The target was a transcriptional regulator of the AsnC family from Acinetobacter, and the sequence used may cover only one domain of the protein.

Target sequence: MNDTDDQILGLLRKNARISITDLAAKIKVSRATIQKRIEYMERHGIIHGYTIRVKPNVDKNIIRAWMYIQVEGNKTNTVTQQLCLEPAILKLHTTNGKWDLLVELESDSLENFDRILDRVRTITGISNTETSILLSTYKA

The starting design was a 63-residue minibinder: SLSRREFRLYLRAYIIVLRSDGRGNYRPRLYEFRRKMRRNGLLDAIPDDEAAAIVEEVLAEVQ

Folding the sequences together gives this model.
Amino acid sequence: MNDTDDQILGLLRKNARISITDLAAKIKVSRATIQKRIEYMERHGIIHGYTIRVKPNVDKNIIRAWMYIQVEGNKTNTVTQQLCLEPAILKLHTTNGKWDLLVELESDSLENFDRILDRVRTITGISNTETSILLSTYKA
Amino acid sequence: SLSRREFRLYLRAYIIVLRSDGRGNYRPRLYEFRRKMRRNGLLDAIPDDEAAAIVEEVLAEVQ
């Protein structure tokens, strides 16, 4: 990674559809250099991929939630293994303090949301949960 | 701000959460949820009387 790579990444984060020509002009290197560094970063996993940001609620039935989970004593490894099997869980974290785990949930319907909450609560080792529905996102 | 459809969706989702947590007393909890949404500007497009009517519609679905 060099200064040119960092500059390319910064511009791609703002607009991944920026042209090679515009990148070259803004960074003041050749188009060939820009293309070589992007290909290098893609090949070596520095750039994992490209995605889009869309207006919230484009899929009008999407329910996003965070669930905090308290686990009985020594059962964290077992509980995390079970939680990793759930497709609706996008991210699973260990935390400090009162709660042991935090999961990020996404569901495409009320029915699926109900089913994932039911499945999670039936996992042996979970002693308590608290779920917060994400209503509005002000910064992503 | 939320549309009336989105408001209903989130009220229904919240009932699912409450039921999963083994909590009853949906009425006071849904009204507290509505108050929080109002405080945060999410219900600016929905007058108070309409919001209350929607809460009661959703409560009627689970009784």
């Amino acid at each position: 990674m060099n200064d040119t790579d960092d500059q390319i990444l910064g511009l791609l984060r703002k607009n991944a559809r920026i042209s090679i020509t515009d990148l070259a002009a803004k960074i003041k290197v050749s188009r060939a250099t820009i293309q070589k560094r992007i290909e290098y970063m893609e090949r070596h996993g520095i750039i994992h991929g490209y995605t889009i940001r869309v207006k919230p609620n484009v899929d009008k039935n999407i329910i996003r939630a965070w669930m905090y989970i308290q686990v009985e004593g020594n059962k964290t490894n077992t509980v995390t293994q079970q939680l990793c099997l759930e497709p609706a869980i996008l991210k699973l974290h260990t935390t400090n303090g009162k709660w042991d785990l935090l999961v990020e949930l996404e569901s495409d319907s009320l029915e699926n949301f109900d089913r994932i909450l039911d499945r999670v609560r039936t996992i042996t080792g979970i002693s308590n949960t608290e779920t917060s529905i994400l209503l509005s996102t002000y910064k992503a | 701000s939320l549309s009336r459809r989105e408001f209903r969706l989130y009220l229904r989702a919240y009932i699912i959460v409450l039921r999963s947590d083994g909590r009853g007393n949906y009425r006071p909890r849904l009204y507290e949820f509505r108050r929080k949404m109002r405080r945060n500007g999410l219900l600016d497009a929905i007058p108070d009387d309409e919001a209350a009517a929607i809460v009661e519609e959703v409560l009627a679905e689970v009784q």

The site on the target combined a helix carrying Leu110, Phe113, Asp114, Leu117, Asp118 and Arg121, strand residues including Ile63, Thr129, Glu130, Thr131 and Ile133, and loops around Asn61 and Leu135. The binder lay against it mainly through its first helix, while its second helix and a loop covered the target's Leu135. All structures and binding effects described here came from computation, and none was measured. Each step made one mutation in the best design so far.

The first step, D21N, changed Asp21 in the binder's first helix, which formed a salt bridge with the target's Arg121. As far as predicted binding went, the mutation was neutral, and the starting design was retained. Asn21 lost the salt bridge and only grazed the target's Thr129, suggesting that this charge pair had contributed little.

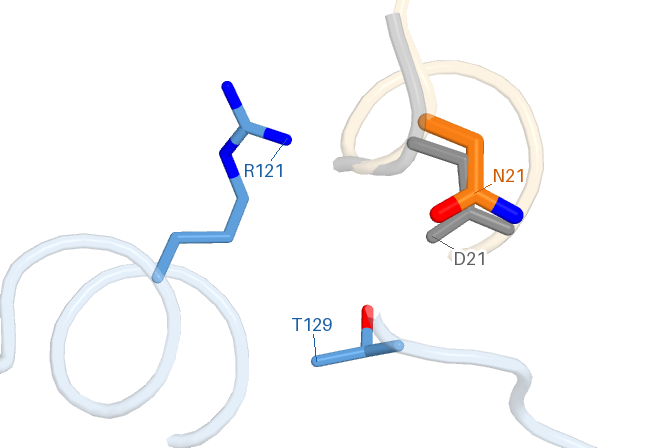
Close-up of D21N with the target's Arg121 and Thr129, showing the old side chain in gray, the new one in orange and target residues in blue. Only one of the repeated predictions is pictured each time, with dashes for its possible hydrogen bonds; the text counts only contacts that most of the models share.

I16V shortened the binder's Ile16, which rested against the target's Leu110, Phe113 and Asp114 from the first helix. Relative to the best design so far, predicted binding stayed about the same, and Ile16 remained. Valine reached the same residues, so a slightly smaller branched hydrocarbon apparently covered this patch adequately.

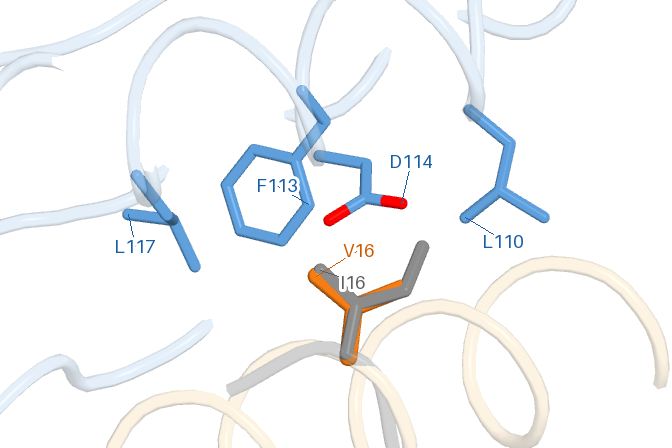
I16V with the target's Leu110, Phe113, Asp114 and Leu117.

One helical turn along, S20Q replaced the binder's Ser20, which touched the target's Leu117 and hydrogen-bonded to Arg121 through its backbone. The mutation was predicted to be an improvement and was carried forward. Gln20 hydrogen-bonded to both the side chain and the backbone of the target's Asp114 and lay against Leu117, Asp118 and Arg121. A larger, uncharged amide probably suited this spot because it could cover more of the target helix while donating hydrogen bonds to it.

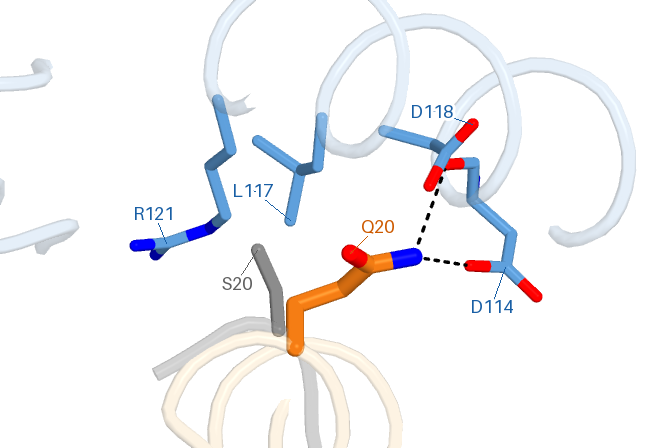
S20Q with the target's Asp114, Leu117, Asp118 and Arg121.

L9F put an aromatic ring in place of the binder's Leu9, a first-helix residue touching the target's Ile63 and Leu110. Against the best design so far, the variant ranked about equally for predicted binding and was not adopted. Phe9 kept those contacts and also reached the target's Asn61. Polar contacts were gained around binder positions 20 to 23 and lost at Arg5, with no apparent net benefit.

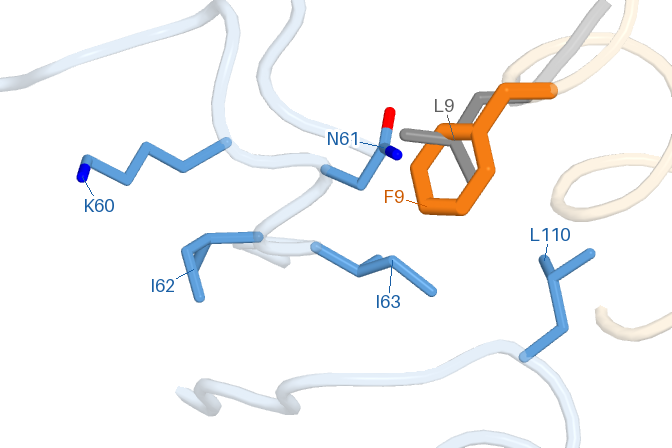
L9F with the target's Lys60, Asn61, Ile62, Ile63 and Leu110.

In the binder's second helix, F33V replaced Phe33, which leaned on the target's Leu135. The variant showed reduced binding in the prediction and was dropped. Val33 made no lasting contact with the target, and the binder's Arg5 lost a hydrogen bond to the target's Lys60 backbone. Valine was probably too short to help cover Leu135.

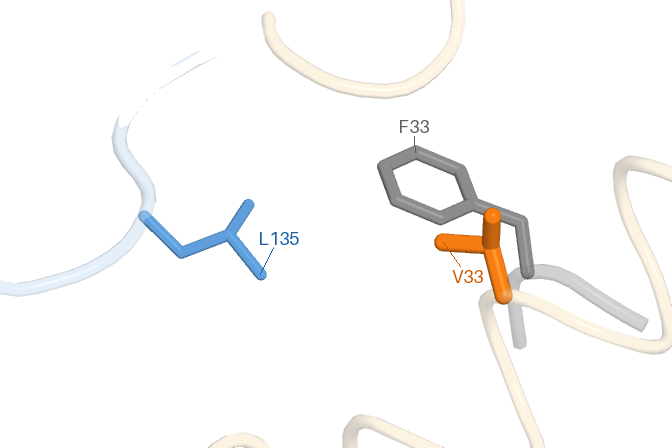
F33V with the target's Leu135.

Q20E swapped an amide for a carboxylate at the binder's Gln20, which hydrogen-bonded to the target's Asp114 and touched Leu117, Asp118 and Arg121. For predicted binding, the mutation was detrimental, so Gln20 stayed. Glu20 still touched Leu117 and Asp118, but it lost the bonds to Asp114 and brought a negative charge close to both aspartates. Since glutamate and glutamine are nearly the same shape, repulsion was the likely cause.

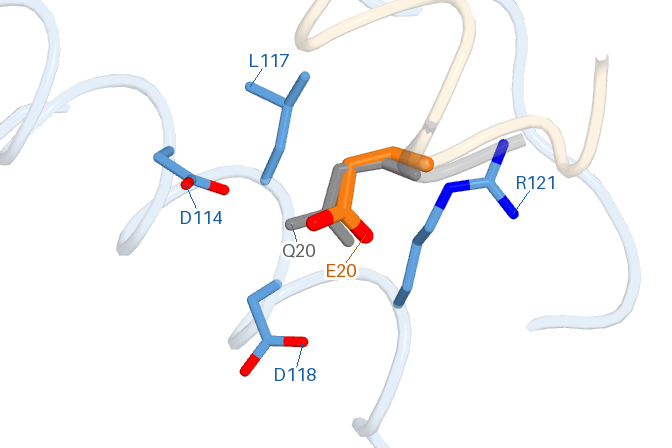
Q20E with the target's Asp114, Leu117, Asp118 and Arg121.

A13L enlarged Ala13, in the middle of the binder's first helix, whose methyl group met the target's Ile63 and Phe113. Predicted binding deteriorated relative to the best design so far, and the mutation was discarded. Leu13 additionally reached the target's Leu110 and Ile133, but the binder's Arg5 lost its contacts with the target's Lys60 and Asn61. The extra bulk may have kept the helix from seating closely.

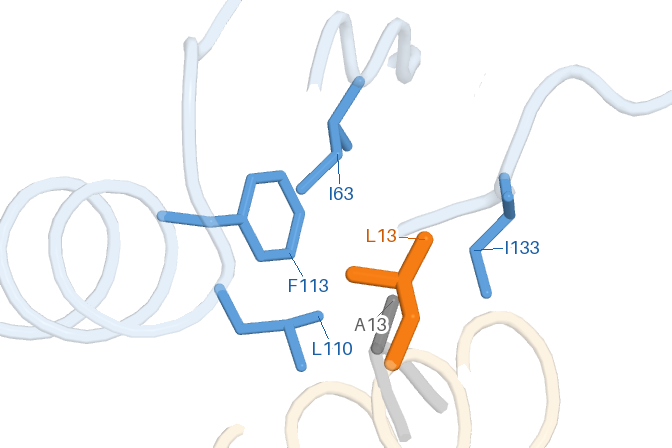
A13L with the target's Ile63, Leu110, Phe113 and Ile133.

Q20N removed a methylene from the binder's Gln20, the hydrogen-bond partner of the target's Asp114. The prediction made it a wash, and glutamine was retained. Asn20 gave up Asp114 and instead hydrogen-bonded to the backbone of the target's Leu117, while its own backbone bonded to Arg121. The bonds to Asp114 therefore seemed replaceable when a neutral amide found another partner on the same helix.

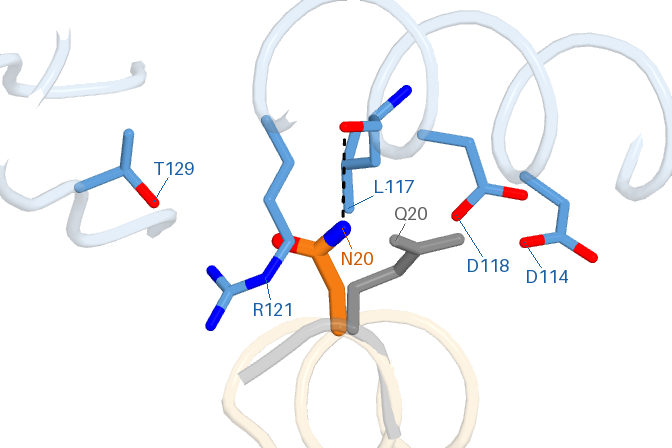
Q20N with the target's Asp114, Leu117, Asp118, Arg121 and Thr129.

Near the start of the binder's first helix, E6R reversed the charge of Glu6, which had no persistent contact with the target. Compared with the best design so far, the variant ranked higher for predicted binding and took its place. Arg6 hydrogen-bonded to the backbone of the target's Lys60 and Ile62. Arginine is long and can donate to backbone carbonyls, which glutamate cannot, so it probably helped tie this end of the helix to the target loop.

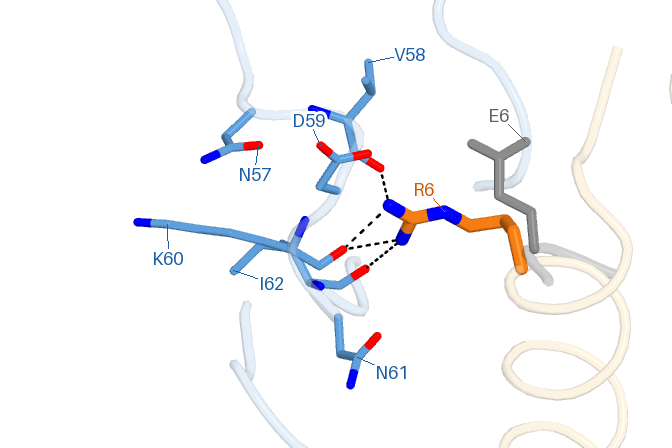
E6R with the target's Asn57, Val58, Asp59, Lys60, Asn61 and Ile62.

A13I placed a beta-branched side chain at the binder's Ala13, against the target's Ile63 and Phe113. The variant showed greatly reduced predicted binding and was set aside. Ile13 added contacts with the target's Leu110 and Ile133, while the binder's Leu9 came away from Asn61 and Ile63 on the target. New contacts from the binder's Asp21 did not make up the loss. Bulk so close to the backbone probably wedged the helix out of position.

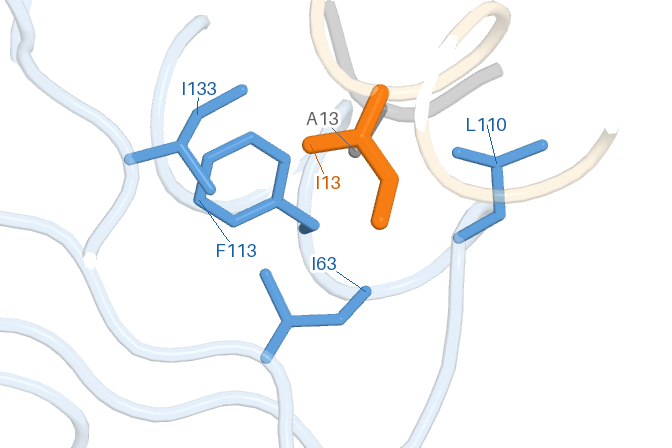
A13I with the target's Ile63, Leu110, Phe113 and Ile133.

A13M gave the same alanine, still facing the target's Ile63 and Phe113, a flexible, unbranched replacement. As far as predicted binding was concerned, it was detrimental, and Ala13 stayed. Met13 also extended to the target's Leu110 and Ile133, and the binder's Gln20 lost its bond to the target's Asp114 backbone. Flexibility apparently could not compensate for the added volume.

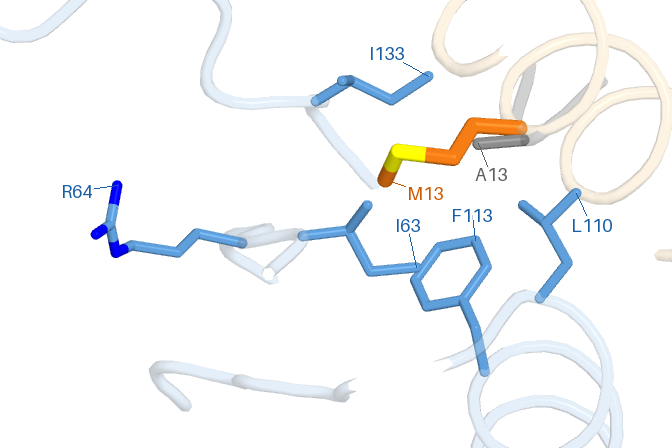
A13M with the target's Ile63, Arg64, Leu110, Phe113 and Ile133.

A13T substituted a small polar residue for the binder's Ala13 at its contact with the target's Ile63 and Phe113. Predicted binding fell below that of the best design so far, and the mutation was not kept. Thr13 touched the target's Phe113 and Ile133 but no longer Ile63. A hydroxyl is poorly suited to such nonpolar surroundings, but the feature common to all four replacements was size, suggesting little room beyond a methyl group.

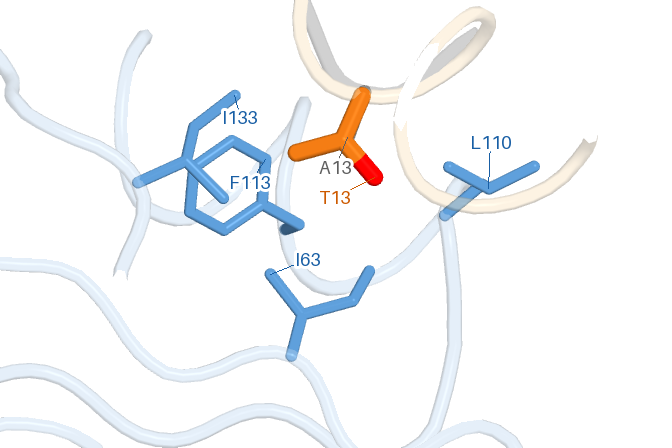
A13T with the target's Ile63, Leu110, Phe113 and Ile133.

R12E reversed the charge of the binder's Arg12, which lay along the target's Leu110 from the first helix. The mutation was predicted to make little difference, and Arg12 remained. Glu12 touched Leu110 as well, so this contact probably relied on the hydrocarbon stem that both side chains share.

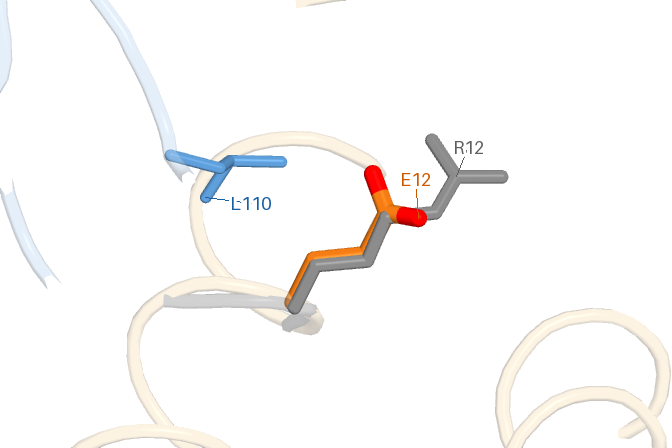
R12E with the target's Leu110.

D21E lengthened the binder's Asp21, which by then only brushed the target's Arg121 and Thr129. The variant ranked above the best design so far for predicted binding and was carried forward. Glu21 lay against the target's Arg121 and Glu130 and hydrogen-bonded to Thr129 and to both the side chain and backbone of Thr131. Because the charge was unchanged, the gain probably came from reach, with the extra methylene bringing the carboxylate to the strand.

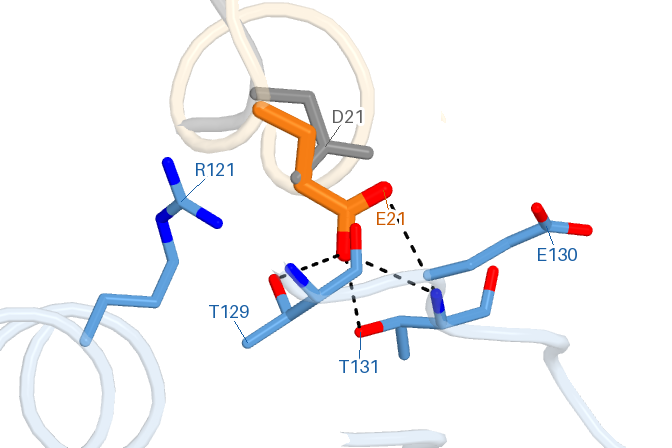
D21E with the target's Arg121, Thr129, Glu130 and Thr131.

L9F was then tried with Arg6 and Glu21 in place, where the binder's Leu9 touched the target's Asn61, Ile63 and Leu110. The variant showed essentially unchanged binding in the prediction, and leucine was retained. Phe9 met the same residues, suggesting that either large nonpolar side chain could serve here.

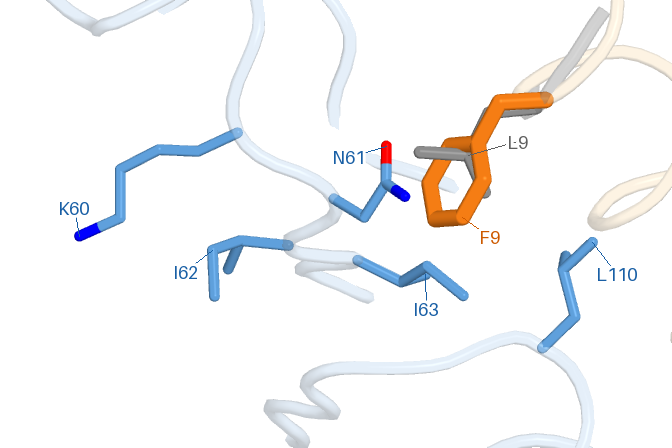
L9F with the target's Lys60, Asn61, Ile62, Ile63 and Leu110.

I16E introduced a charge at the binder's Ile16, which covered the target's Leu110 and Phe113 next to Asp114. For predicted binding, the mutation was strongly detrimental, and it was discarded. Glu16 lost both hydrophobic contacts and sat close to the like-charged Asp114, while the binder's Gln20 lost its hydrogen bonds to that residue. Lost nonpolar packing and repulsion probably acted together.

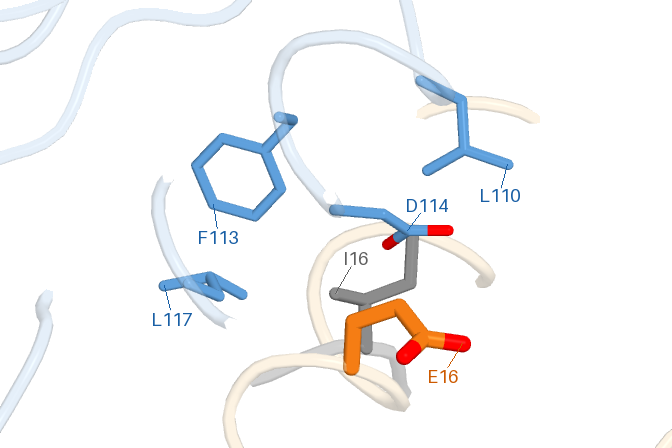
I16E with the target's Leu110, Phe113, Asp114 and Leu117.

In the loop after the binder's first helix, R23Y replaced Arg23, which formed a salt bridge with the target's Glu130. Predicted binding held about level with the best design so far, so Arg23 stayed. Tyr23 had no sustained contact with the target. The salt bridge apparently added little, as is common for charge pairs exposed to water.

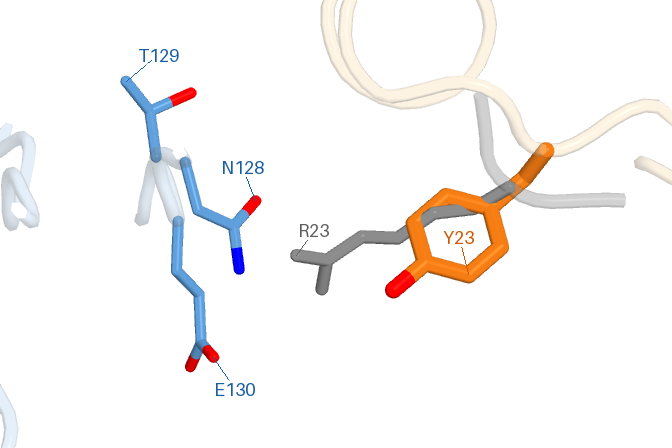
R23Y with the target's Asn128, Thr129 and Glu130.

Q20N was also tried alongside Arg6 and Glu21, with the binder's Gln20 bonded to the target's Asp114 and touching Leu117 and Asp118. It was a wash in the prediction and was not adopted. Asn20 again bonded to the target's Leu117 backbone. The binder's Glu21 lost its bond to the target's Thr129, while Arg5 and Arg6 gained bonds to the target around Asn61, and these shifts may have offset one another.

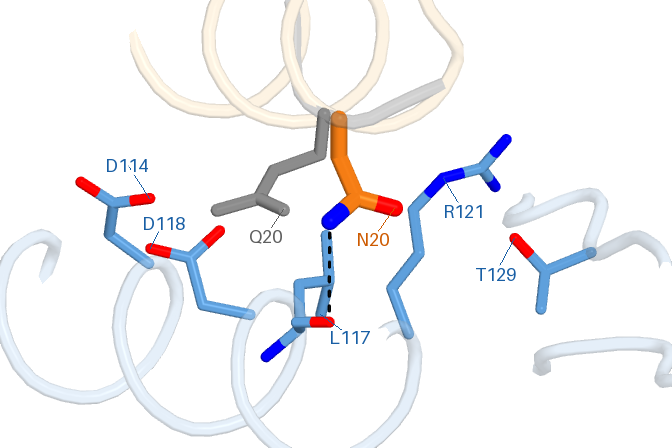
Q20N with the target's Asp114, Leu117, Asp118, Arg121 and Thr129.

The best design overall carried S20Q, E6R and D21E. Its predicted binding was far better than that of the starting design, and its interface was modelled with confidence. The Arg6 hydrogen bonds varied between models and were absent from the final one, leaving the explanation for that gain uncertain.

Final sequence: SLSRRRFRLYLRAYIIVLRQEGRGNYRPRLYEFRRKMRRNGLLDAIPDDEAAAIVEEVLAEVQ

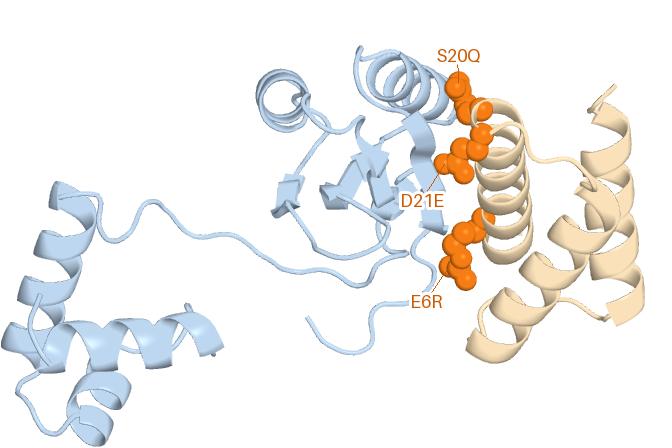
The whole final complex, with the target in pale blue, the binder in pale orange and the side chains that differ from the start as orange spheres.

Against this target, the predictions favored a helix presenting a close-fitting nonpolar face to the target's Ile63, Leu110, Phe113 and Ile133. On the binder, that meant leucine or phenylalanine at position 9, alanine at 13 and isoleucine or valine at 16, supported by the untested Val17. Phenylalanine was preferred to valine at 33, where it covered the target's Leu135 with the binder's Tyr10, Met37 and Leu42. Around this core, the predictions favored arginine at 6 near the target's Lys60 loop, a neutral amide at 20 against the target helix, and glutamate at 21 to reach the target's Thr129 and Thr131. Positions 12 and 23 tolerated the changes tried. The predictions disfavored larger side chains at 13, even when they added contacts, a short one at 33, and negative charge at 16 or 20 beside the target's Asp114.